Designing an antibody against a Bradyrhizobium DUF6894 protein

The surface covered by this binder combines strands, neighbouring loops and one side of a helix, with hydrophobic and charged side chains close together. It belongs to a DUF6894 family protein from an unclassified Bradyrhizobium, and the sequence may be just one domain of that protein. The binder is an antibody Fv, with a heavy and a light chain. All structures and outcomes here are computed, and none has been checked by experiment.

Target: MILGHSFSMPHYHFELANGHRIPDPRGLHCKDNDDAIAKAHQIAHAMAFEVGETPRCLVVVDDEGNDLCKVPIAPAP

Starting antibody: VH: EVQLVESGGGLVQPGGSLRLSCAASGFTFSKYEMSWVRQAPGKGPEWVANIDVDGTVKHYVDSVKGRFTISRDNAKNSLYLQMNSLRAEDTAVYYCARDNLSTLSFDYWGQGTLVTVSS VL: DIQMTQSPSSLSASVGDRVTVTCRASEFVYDSLNWYQQKPGKAPKVLIYAASSLQSGVPSRFSGSGSGTDFTLTISSLQPEDFATYYCQQNLFFPSTFGQGTKLEIK

A model of the two together, with the target as the first chain:
């Protein structure tokens, strides 16, 4: 018998800042803040980066709406 | 060429108010986040506040929350810091800095404006 | 808040020397660590961003290394114009924080 206790990992959003704050309505469940930040770095490394004057980063947002950190999206060479 | 020019510093008594301005030129101001950074005499820099490109998201160091308000006017290429309830520990040179989101560095700084809070 | 601790607080060196300054973050900051140079009466100027990337226009004698919590700025052959105070900064987390500085004096 499973006790009526449900386990849920914290929910995070990875918002793109590229001249606007673009929401991440789906988000991702992560183990904790450290896991979310590590995943944001992986996502940022995977993102193609357009050369120009529009710098971009990912903002890691927790389920209370707090901005935890900014993760840079490096420009493509 | 990128230029940032601060103004509005001066001598003020504790509990007083000042409004700092930063005039930006040489880049598309509305595409960049901006920060205020202060440096007390003989100390390292201290980040004070950040504002996003359209002015809707703001962050502050805890010591100034509720007293300082960062704002921007993109039509005037200007950044502002309203400082209320000033204290002696707010004495510093205040710099405006461009926050480069791709590098997370402050890649251009103004010359600074001195704020002195003294009885 | 993330404490940034620089070492040494000051040093003296001769023109042509190799100089090394260290910075330790109290928490993991990945590669998001910047180095700034500040001369008296001037604003700081970024030298290195993302731990090891050289800012455009900065002489190649400046280099940065490290990741996570331990970072190093190196000047490979010290020049007279390198007299300054050097600061490290993390800007990954809010609040952004700076080290207390390393003052470099040229003999």
């Amino acid at each position: 018998m499973i006790l009526g206790h449900s386990f849920s990992m914290p929910h995070y959003h990875f918002e793109l800042a590229n001249g606007h704050r673009i929401p991440d309505p789906r988000g991702l469940h992560c183990k904790d803040n450290d896991d979310a930040i590590a995943k944001a770095h992986q996502i940022a490394h995977a993102m193609a980066f357009e050369v120009g004057e529009t710098p971009r980063c990912l903002v890691v947002v927790d389920d209370e709406g707090n901005d935890l950190c900014k993760v840079p999206i490096a420009p493509a060479p | 060429e990128v230029q940032l020019v601060e103004s509005g510093g001066g001598l003020v008594q504790p509990g007083g108010s000042l409004r700092l301005s930063c005039a930006a030129s040489g880049f598309t101001f509305s595409k960049y986040e901006m920060s205020w950074v202060r440096q007390a005499p003989g100390k390292g820099p201290e980040w004070v506040a950040n504002i996003d490109v359209d002015g809707t998201v703001k962050h502050y160091v805890d010591s100034v929350k509720g007293r300082f308000t960062i704002s921007r006017d993109n039509a005037k290429n200007s950044l502002y810091l309203q400082m209320n309830s000033l204290r002696a520990e707010d004495t510093a040179v205040y710099y405006c800095a461009r926050d480069n989101l791709s590098t997370l560095s402050f890649d251009y700084w103004g010359q600074g404006t001195l704020v002195t809070v003294s009885s | 808040d993330i404490q940034m601790t620089q070492s040494p607080s000051s040093l003296s060196a001769s023109v042509g020397d190799r100089v090394t300054v260290t910075c330790r973050a109290s928490e993991f900051v990945y590669d998001s660590l910047n180095w700034y140079q500040q001369k008296p009466g001037k604003a700081p100027k970024v030298l290195i961003y993302a731990a090891s990337s050289l800012q455009s226009g900065v002489p190649s004698r400046f280099s940065g290394s490290g990741s996570g919590t331990d970072f190093t700025l190196t000047i490979s052959s010290l020049q007279p114009e390198d007299f300054a105070t050097y600061y490290c900064q993390q800007n990954l987390f809010f609040p952004s924080t700076f080290g207390q500085g390393t003052k470099l004096e040229i003999k």

Residues are numbered sequentially along each chain, not by an antibody convention. Each variant is made from the best design so far, the incumbent, and compared with it.

What does heavy Leu101Tyr do to CDR-H3, where the leucine lies against target Pro55, Arg56, Cys57 and Lys70? The replacement is predicted to weaken binding. The variant has no reliable placement on the target, so its contacts are unknown. A long, rigid aromatic ring may not fit where leucine does.

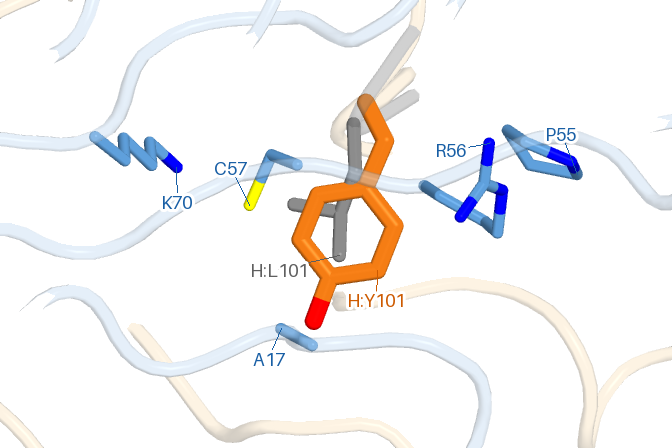
Heavy Leu101Tyr near target Pro55, Arg56, Cys57 and Lys70, with the old side chain gray, the new one orange and target residues blue. In every panel, a dashed line is a polar contact in that particular model; some don't hold up in repeat predictions, and the text doesn't count them.

How does heavy Asn100Asp + light Phe94Thr fare, given that the asparagine only grazes target Pro55 while the phenylalanine, in CDR-L3, rests on target Asp67 and Lys70? The pair is expected to hurt, and no clear binding arrangement emerges. Threonine offers much less hydrophobic surface, but the added heavy-chain charge could also be responsible.

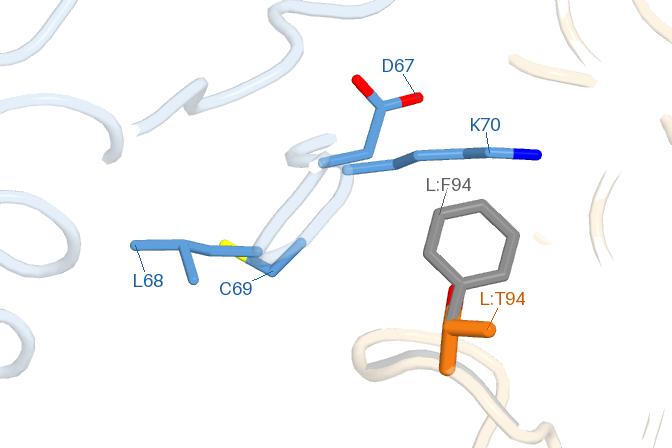
Light Phe94Thr beside target Asp67, Leu68, Cys69 and Lys70.

Heavy Ser102 also touches target Pro55, so what follows from Ser102Pro? This is predicted to be harmful, and the antibody's position becomes uncertain. Proline restricts the backbone and removes its amide hydrogen, which could distort CDR-H3.

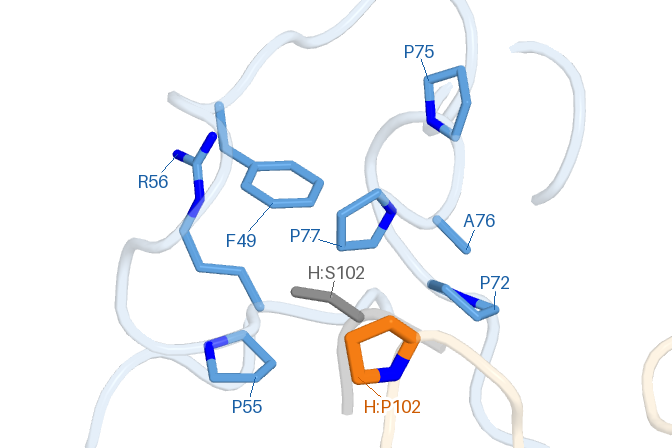
Heavy Ser102Pro with target residues including Pro55, Arg56 and Pro72.

What about heavy Asn100Leu + light Leu92Ala? The asparagine brushes target Pro55. The leucine contacts target His41, Cys69 and Val71, and its backbone hydrogen-bonds to that of target Lys70. Binding is predicted to diminish, with no dependable model of the complex. Alanine could keep the backbone bond but would probably leave a gap between helix and strand, though the heavy replacement may share the blame.

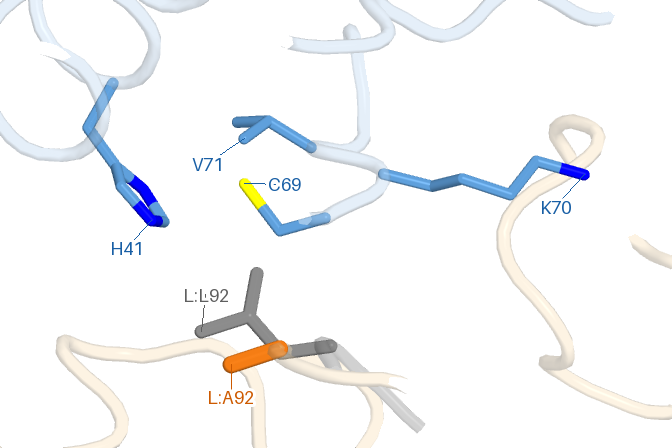
Light Leu92Ala among target His41, Cys69, Lys70 and Val71.

Heavy Asp99 forms a salt bridge with target Lys70, and heavy Leu101 covers the patch around target Pro55 and Cys57. What is the effect of heavy Asp99Arg + Leu101Ala? It is expected to hurt, and the variant finds no convincing position. Arginine would bring positive charge toward the lysine and alanine would cover less surface, so either could explain the result.

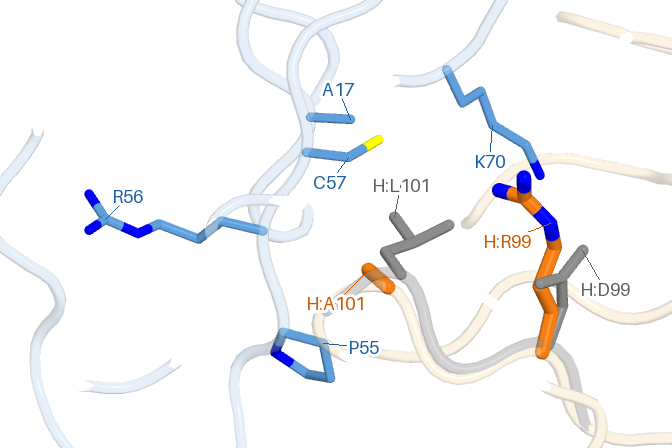
Heavy Leu101Ala and Asp99Arg, with the variant laid onto the earlier design's pose, near target Pro55, Cys57 and Lys70.

Consider heavy Asp99Ser + light Phe93Trp: what happens when the same salt-bridging aspartate changes along with a ring that touches target Ile37 and Cys69? The combination is predicted to be harmless, though no better, so the incumbent stays. Heavy Ser99 makes no consistent contact, and light Trp93 keeps Ile37 but not Cys69. Light Phe94 gains target Leu68, while light Leu92 loses target Val71. The salt bridge from heavy 99 appears dispensable, unless the tryptophan compensates for it.

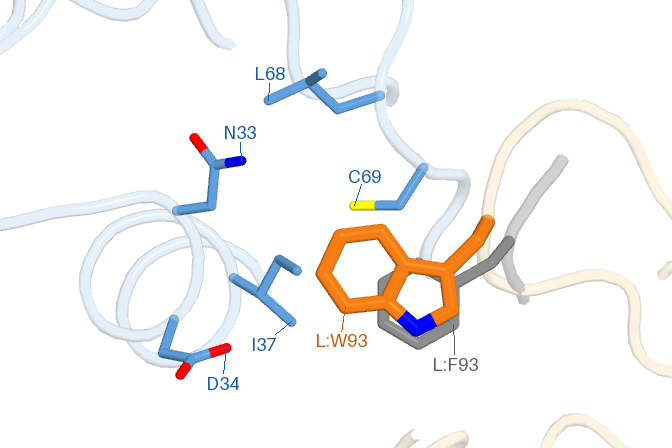
Light Phe93Trp near target Asp34, Ile37 and Cys69.

Where does heavy Leu104Met + light Phe94Tyr lead, when the leucine sits on target Lys70 and Pro72 and the phenylalanine on target Asp67 and Lys70? It is predicted to strengthen binding greatly, and both replacements enter the incumbent. Heavy Met104 additionally reaches target Cys57. Light Tyr94 adds target Cys69 and a backbone hydrogen bond to target Leu68, and heavy Asp54 gains a hydrogen bond to target His20.

There are losses too: the salt bridge from heavy Glu33 to target Lys70, and the contacts of light Leu92 with target Val71 and light Phe93 with target Cys69. Flexible methionine and a closer backbone pairing may outweigh these, but this variant cannot divide the credit.

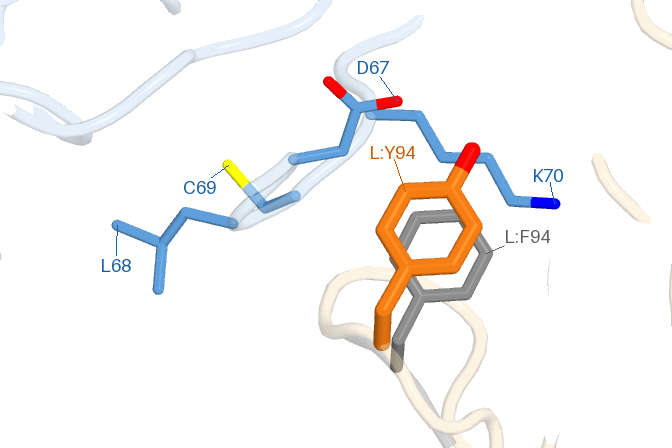
Light Phe94Tyr along target Asp67, Leu68, Cys69 and Lys70.

Light Tyr30, in CDR-L1, leans on Ile37 and His41 of the target helix, while light framework residue Tyr49 hardly meets target Ala76. What comes of light Tyr30Arg + Tyr49Ser? The pair is predicted to be very harmful and leaves the docking unresolved. Losing a flat ring against the helix is a plausible cause, although Tyr49 might also support the antibody's own loops.

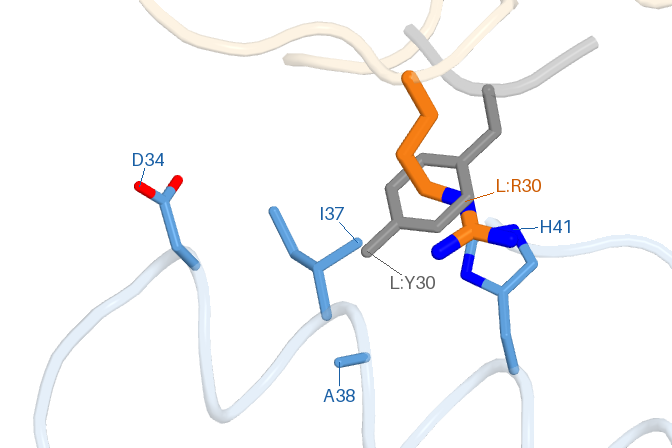
Light Tyr30Arg facing target Asp34, Ile37, Ala38 and His41.

In CDR-H2, heavy Val53 rests against target Gly19, so how does Val53Pro compare? It is expected to help and is carried forward. Proline keeps the glycine contact, and the salt bridge between heavy Glu33 and target Lys70 returns. A compact ring can sit close to a residue with no side chain, and it may also steady the loop in a useful shape.

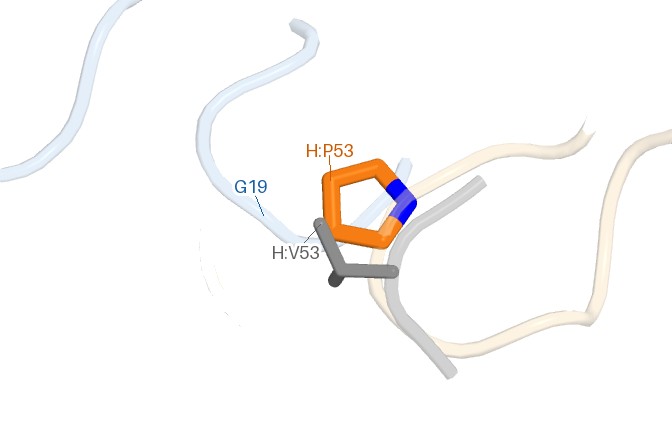
Heavy Val53Pro next to target Gly19.

What if that proline, lying on target Gly19, undergoes heavy Pro53Arg? Binding is predicted to weaken. Arginine still touches Gly19 and adds a hydrogen bond to the backbone of target Asn18, but the heavy Glu33 salt bridge disappears again. The new bond apparently does not repay that loss or the extra flexibility.

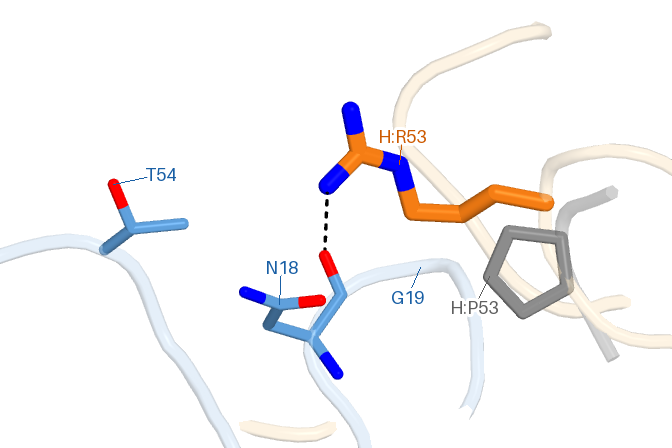
Heavy Pro53Arg with target Asn18, Gly19 and Thr54.

Heavy Met104 spans target Cys57, Lys70 and Pro72. What does the reversion Met104Leu do on its own? It is predicted to diminish binding. Leucine trades Cys57 for target Val71, and light Tyr94 loses its backbone bond to target Leu68. Meanwhile light Tyr30 gains a hydrogen bond to the backbone of target Ala38, and light Phe93 regains target Cys69. Methionine therefore has value of its own here, perhaps because its unbranched chain lets both antibody chains settle well.

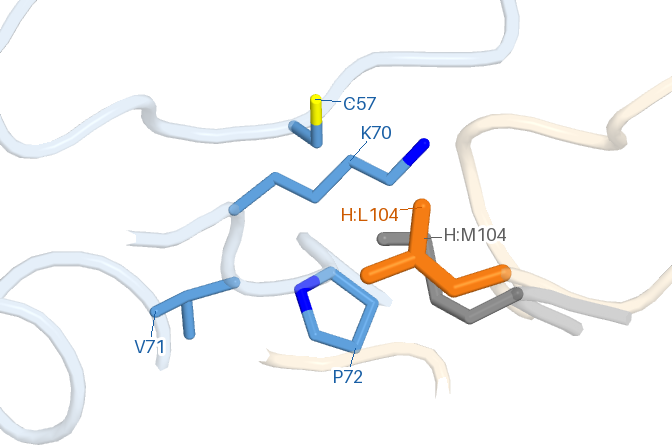
Heavy Met104Leu near target Cys57, Lys70, Val71 and Pro72.

How does the interface respond to heavy Asp52Phe + light Tyr94Arg? The aspartate makes only glancing contact with target Arg21, whereas the tyrosine lies along target Asp67, Cys69 and Lys70 and pairs its backbone with target Leu68. The variant is expected to hurt badly, and no trustworthy complex results. Arginine might be repelled by Lys70, and phenylalanine might crowd CDR-H2.

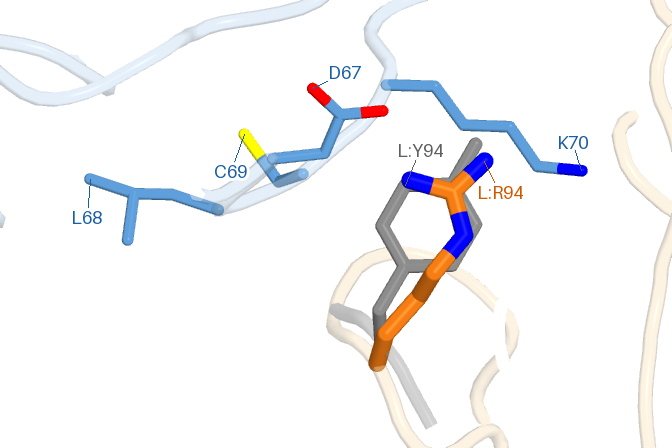
Light Tyr94Arg by target Asp67, Leu68, Cys69 and Lys70.

What happens with heavy Asp99Leu + light Tyr94Arg, which alters the same strand-facing tyrosine and the aspartate bridged to target Lys70? Binding is predicted to weaken sharply. The antibody shifts, and light Arg94 instead touches and hydrogen-bonds to target Gln42. Heavy Leu99 has no lasting contact, heavy His59 loses its hydrogen bond and packing with target Asp67, and heavy Met104 leaves target Cys57. Arginine at light 94 is common to both large setbacks with it, which casts suspicion on it without isolating it.

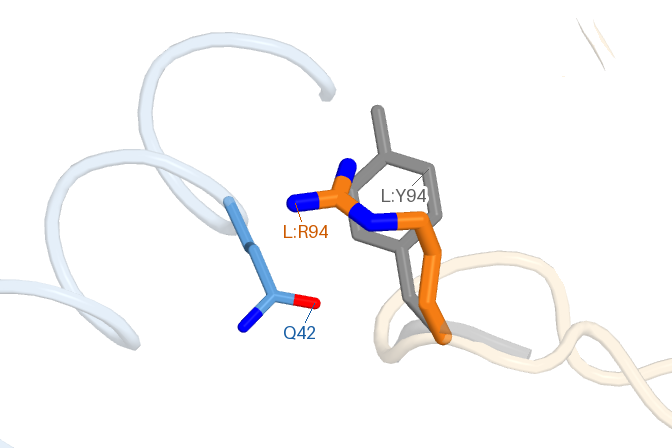
Light Tyr94Arg and target Gln42, with the old binder laid onto the new pose.

Heavy Asp54 now shares a backbone hydrogen bond with target Gly19, and light Tyr94 one with target Leu68. What is the result of heavy Asp54Glu + light Tyr94Val? It is predicted to be severely harmful, with no well-defined fit to the target. Valine may be too short to cover the strand, and the longer glutamate may disturb CDR-H2.

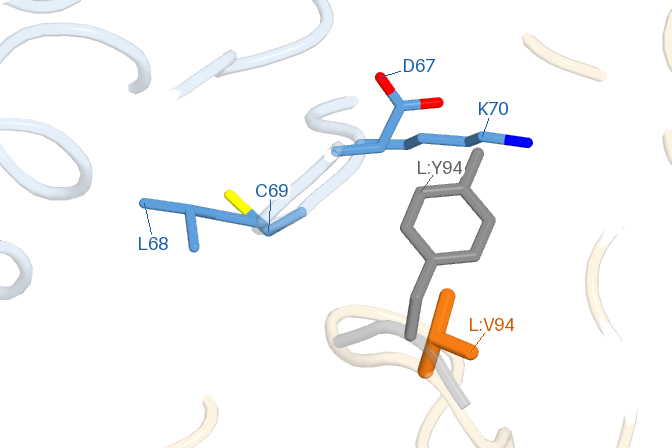
Light Tyr94Val alongside target Asp67, Leu68, Cys69 and Lys70.

How does heavy Asp54Glu + light Tyr94Phe perform at those same two backbone-bonded positions? This is expected to hurt, though less than the valine version. Heavy Glu54 touches and hydrogen-bonds to target His20, and light Phe94 keeps all the tyrosine's contacts. Since these two variants differ only at light 94, phenylalanine seems to suit it better than valine. The remaining deficit could come from the glutamate or the missing hydroxyl.

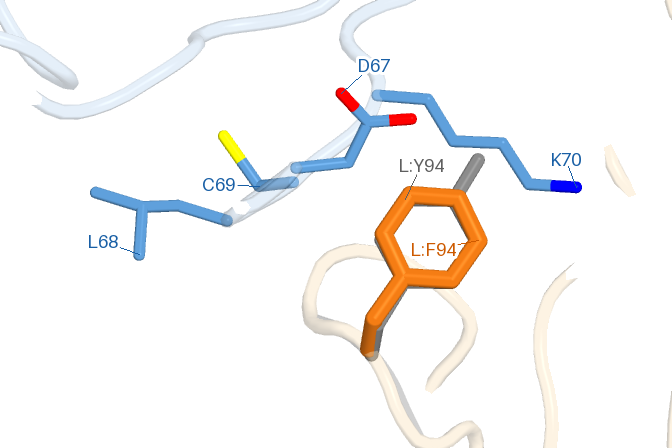
Light Tyr94Phe against target Asp67, Leu68, Cys69 and Lys70.

What of heavy Leu101Ile + light Tyr94Ile, where the leucine currently touches target Pro55 and Cys57 and the tyrosine lines the target from Asp67 to Lys70? The pair is predicted to boost binding and becomes the incumbent. Heavy Ile101 adds target Arg56. Light Ile94 keeps Asp67, Lys70 and the backbone bond, and packs against target Leu68 in place of Cys69. Heavy Asp99 loses its salt bridge, and heavy Met104 its contact with target Cys57.

Isoleucine favors an extended backbone and offers more hydrophobic surface than valine or threonine, which may suit strand pairing. Neither replacement can be credited alone, but light 94 evidently need not be aromatic.

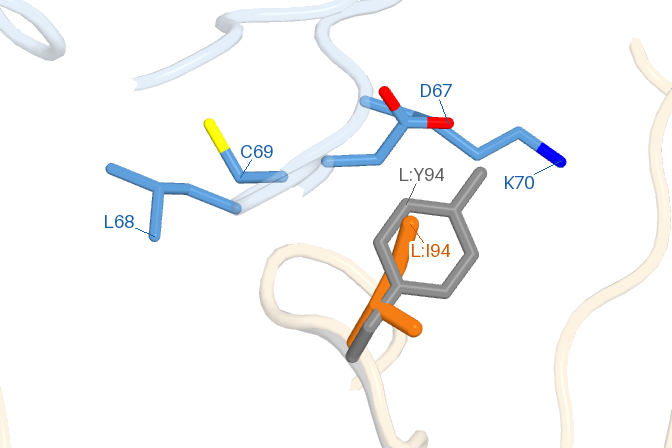
Light Tyr94Ile with target Asp67, Leu68, Cys69 and Lys70.

Neither heavy Ser105 nor light Ser32 touches the target consistently, so what does heavy Ser105Asn + light Ser32Ile change? It is predicted to be harmless but brings no gain, and it is not kept. Heavy Asn105 still has no stable contact. Light Ile32 reaches target Pro72 while light Leu92 loses target His41, so the two effects may cancel.

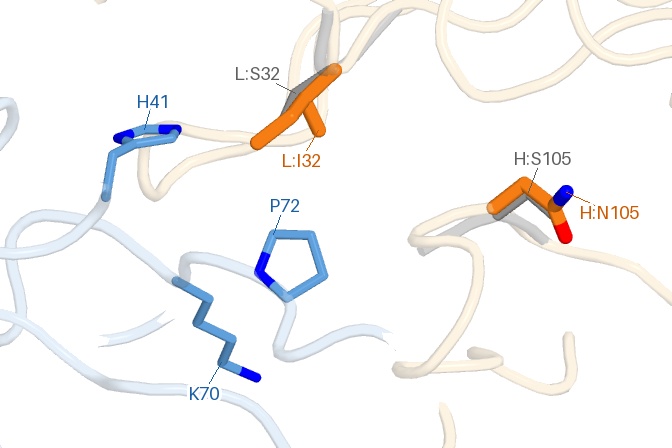
Light Ser32Ile and heavy Ser105Asn, shown with target His41, Lys70 and Pro72.

The best design overall carries heavy Val53Pro + Leu101Ile + Leu104Met and light Phe94Ile. It is predicted to bind far better than the starting antibody, although confidence in its modelled interface is only moderate.

Final antibody: VH: EVQLVESGGGLVQPGGSLRLSCAASGFTFSKYEMSWVRQAPGKGPEWVANIDPDGTVKHYVDSVKGRFTISRDNAKNSLYLQMNSLRAEDTAVYYCARDNISTMSFDYWGQGTLVTVSS VL: DIQMTQSPSSLSASVGDRVTVTCRASEFVYDSLNWYQQKPGKAPKVLIYAASSLQSGVPSRFSGSGSGTDFTLTISSLQPEDFATYYCQQNLFIPSTFGQGTKLEIK

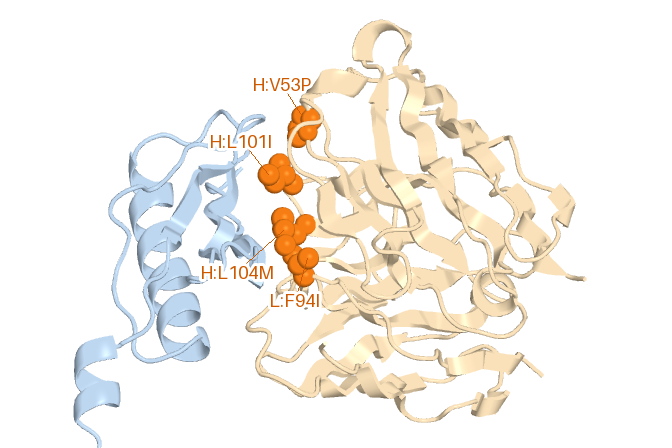
The whole final complex, with the target pale blue, the binder pale orange and side chains that differ from the start as orange spheres.

The predictions favor a binder that pairs its backbone with target Leu68 and Lys70, here through light 94 and 92, and covers that stretch with substantial hydrophobic side chains. Leucine serves at light 92, and isoleucine or an aromatic ring at light 94. Light Tyr30 and Phe93 supply rings for the helix around target Ile37 and His41. On the heavy chain, the favored choices are a branched aliphatic residue at 101 against target Pro55 and Cys57, methionine at 104 over target Lys70 and Pro72, and proline at 53 beside target Gly19. Polar contacts complete the interface: heavy Glu33 with target Lys70, heavy Asp54 with target His20, and heavy His59 with target Asp67.

The predictions disfavor tyrosine at heavy 101, proline at heavy 102 and arginine at heavy 53. With less certainty, because these came in pairs, they also warn against small side chains at light 92, light 94 and heavy 101, glutamate at heavy 54, and arginine at light 30, light 94 or heavy 99.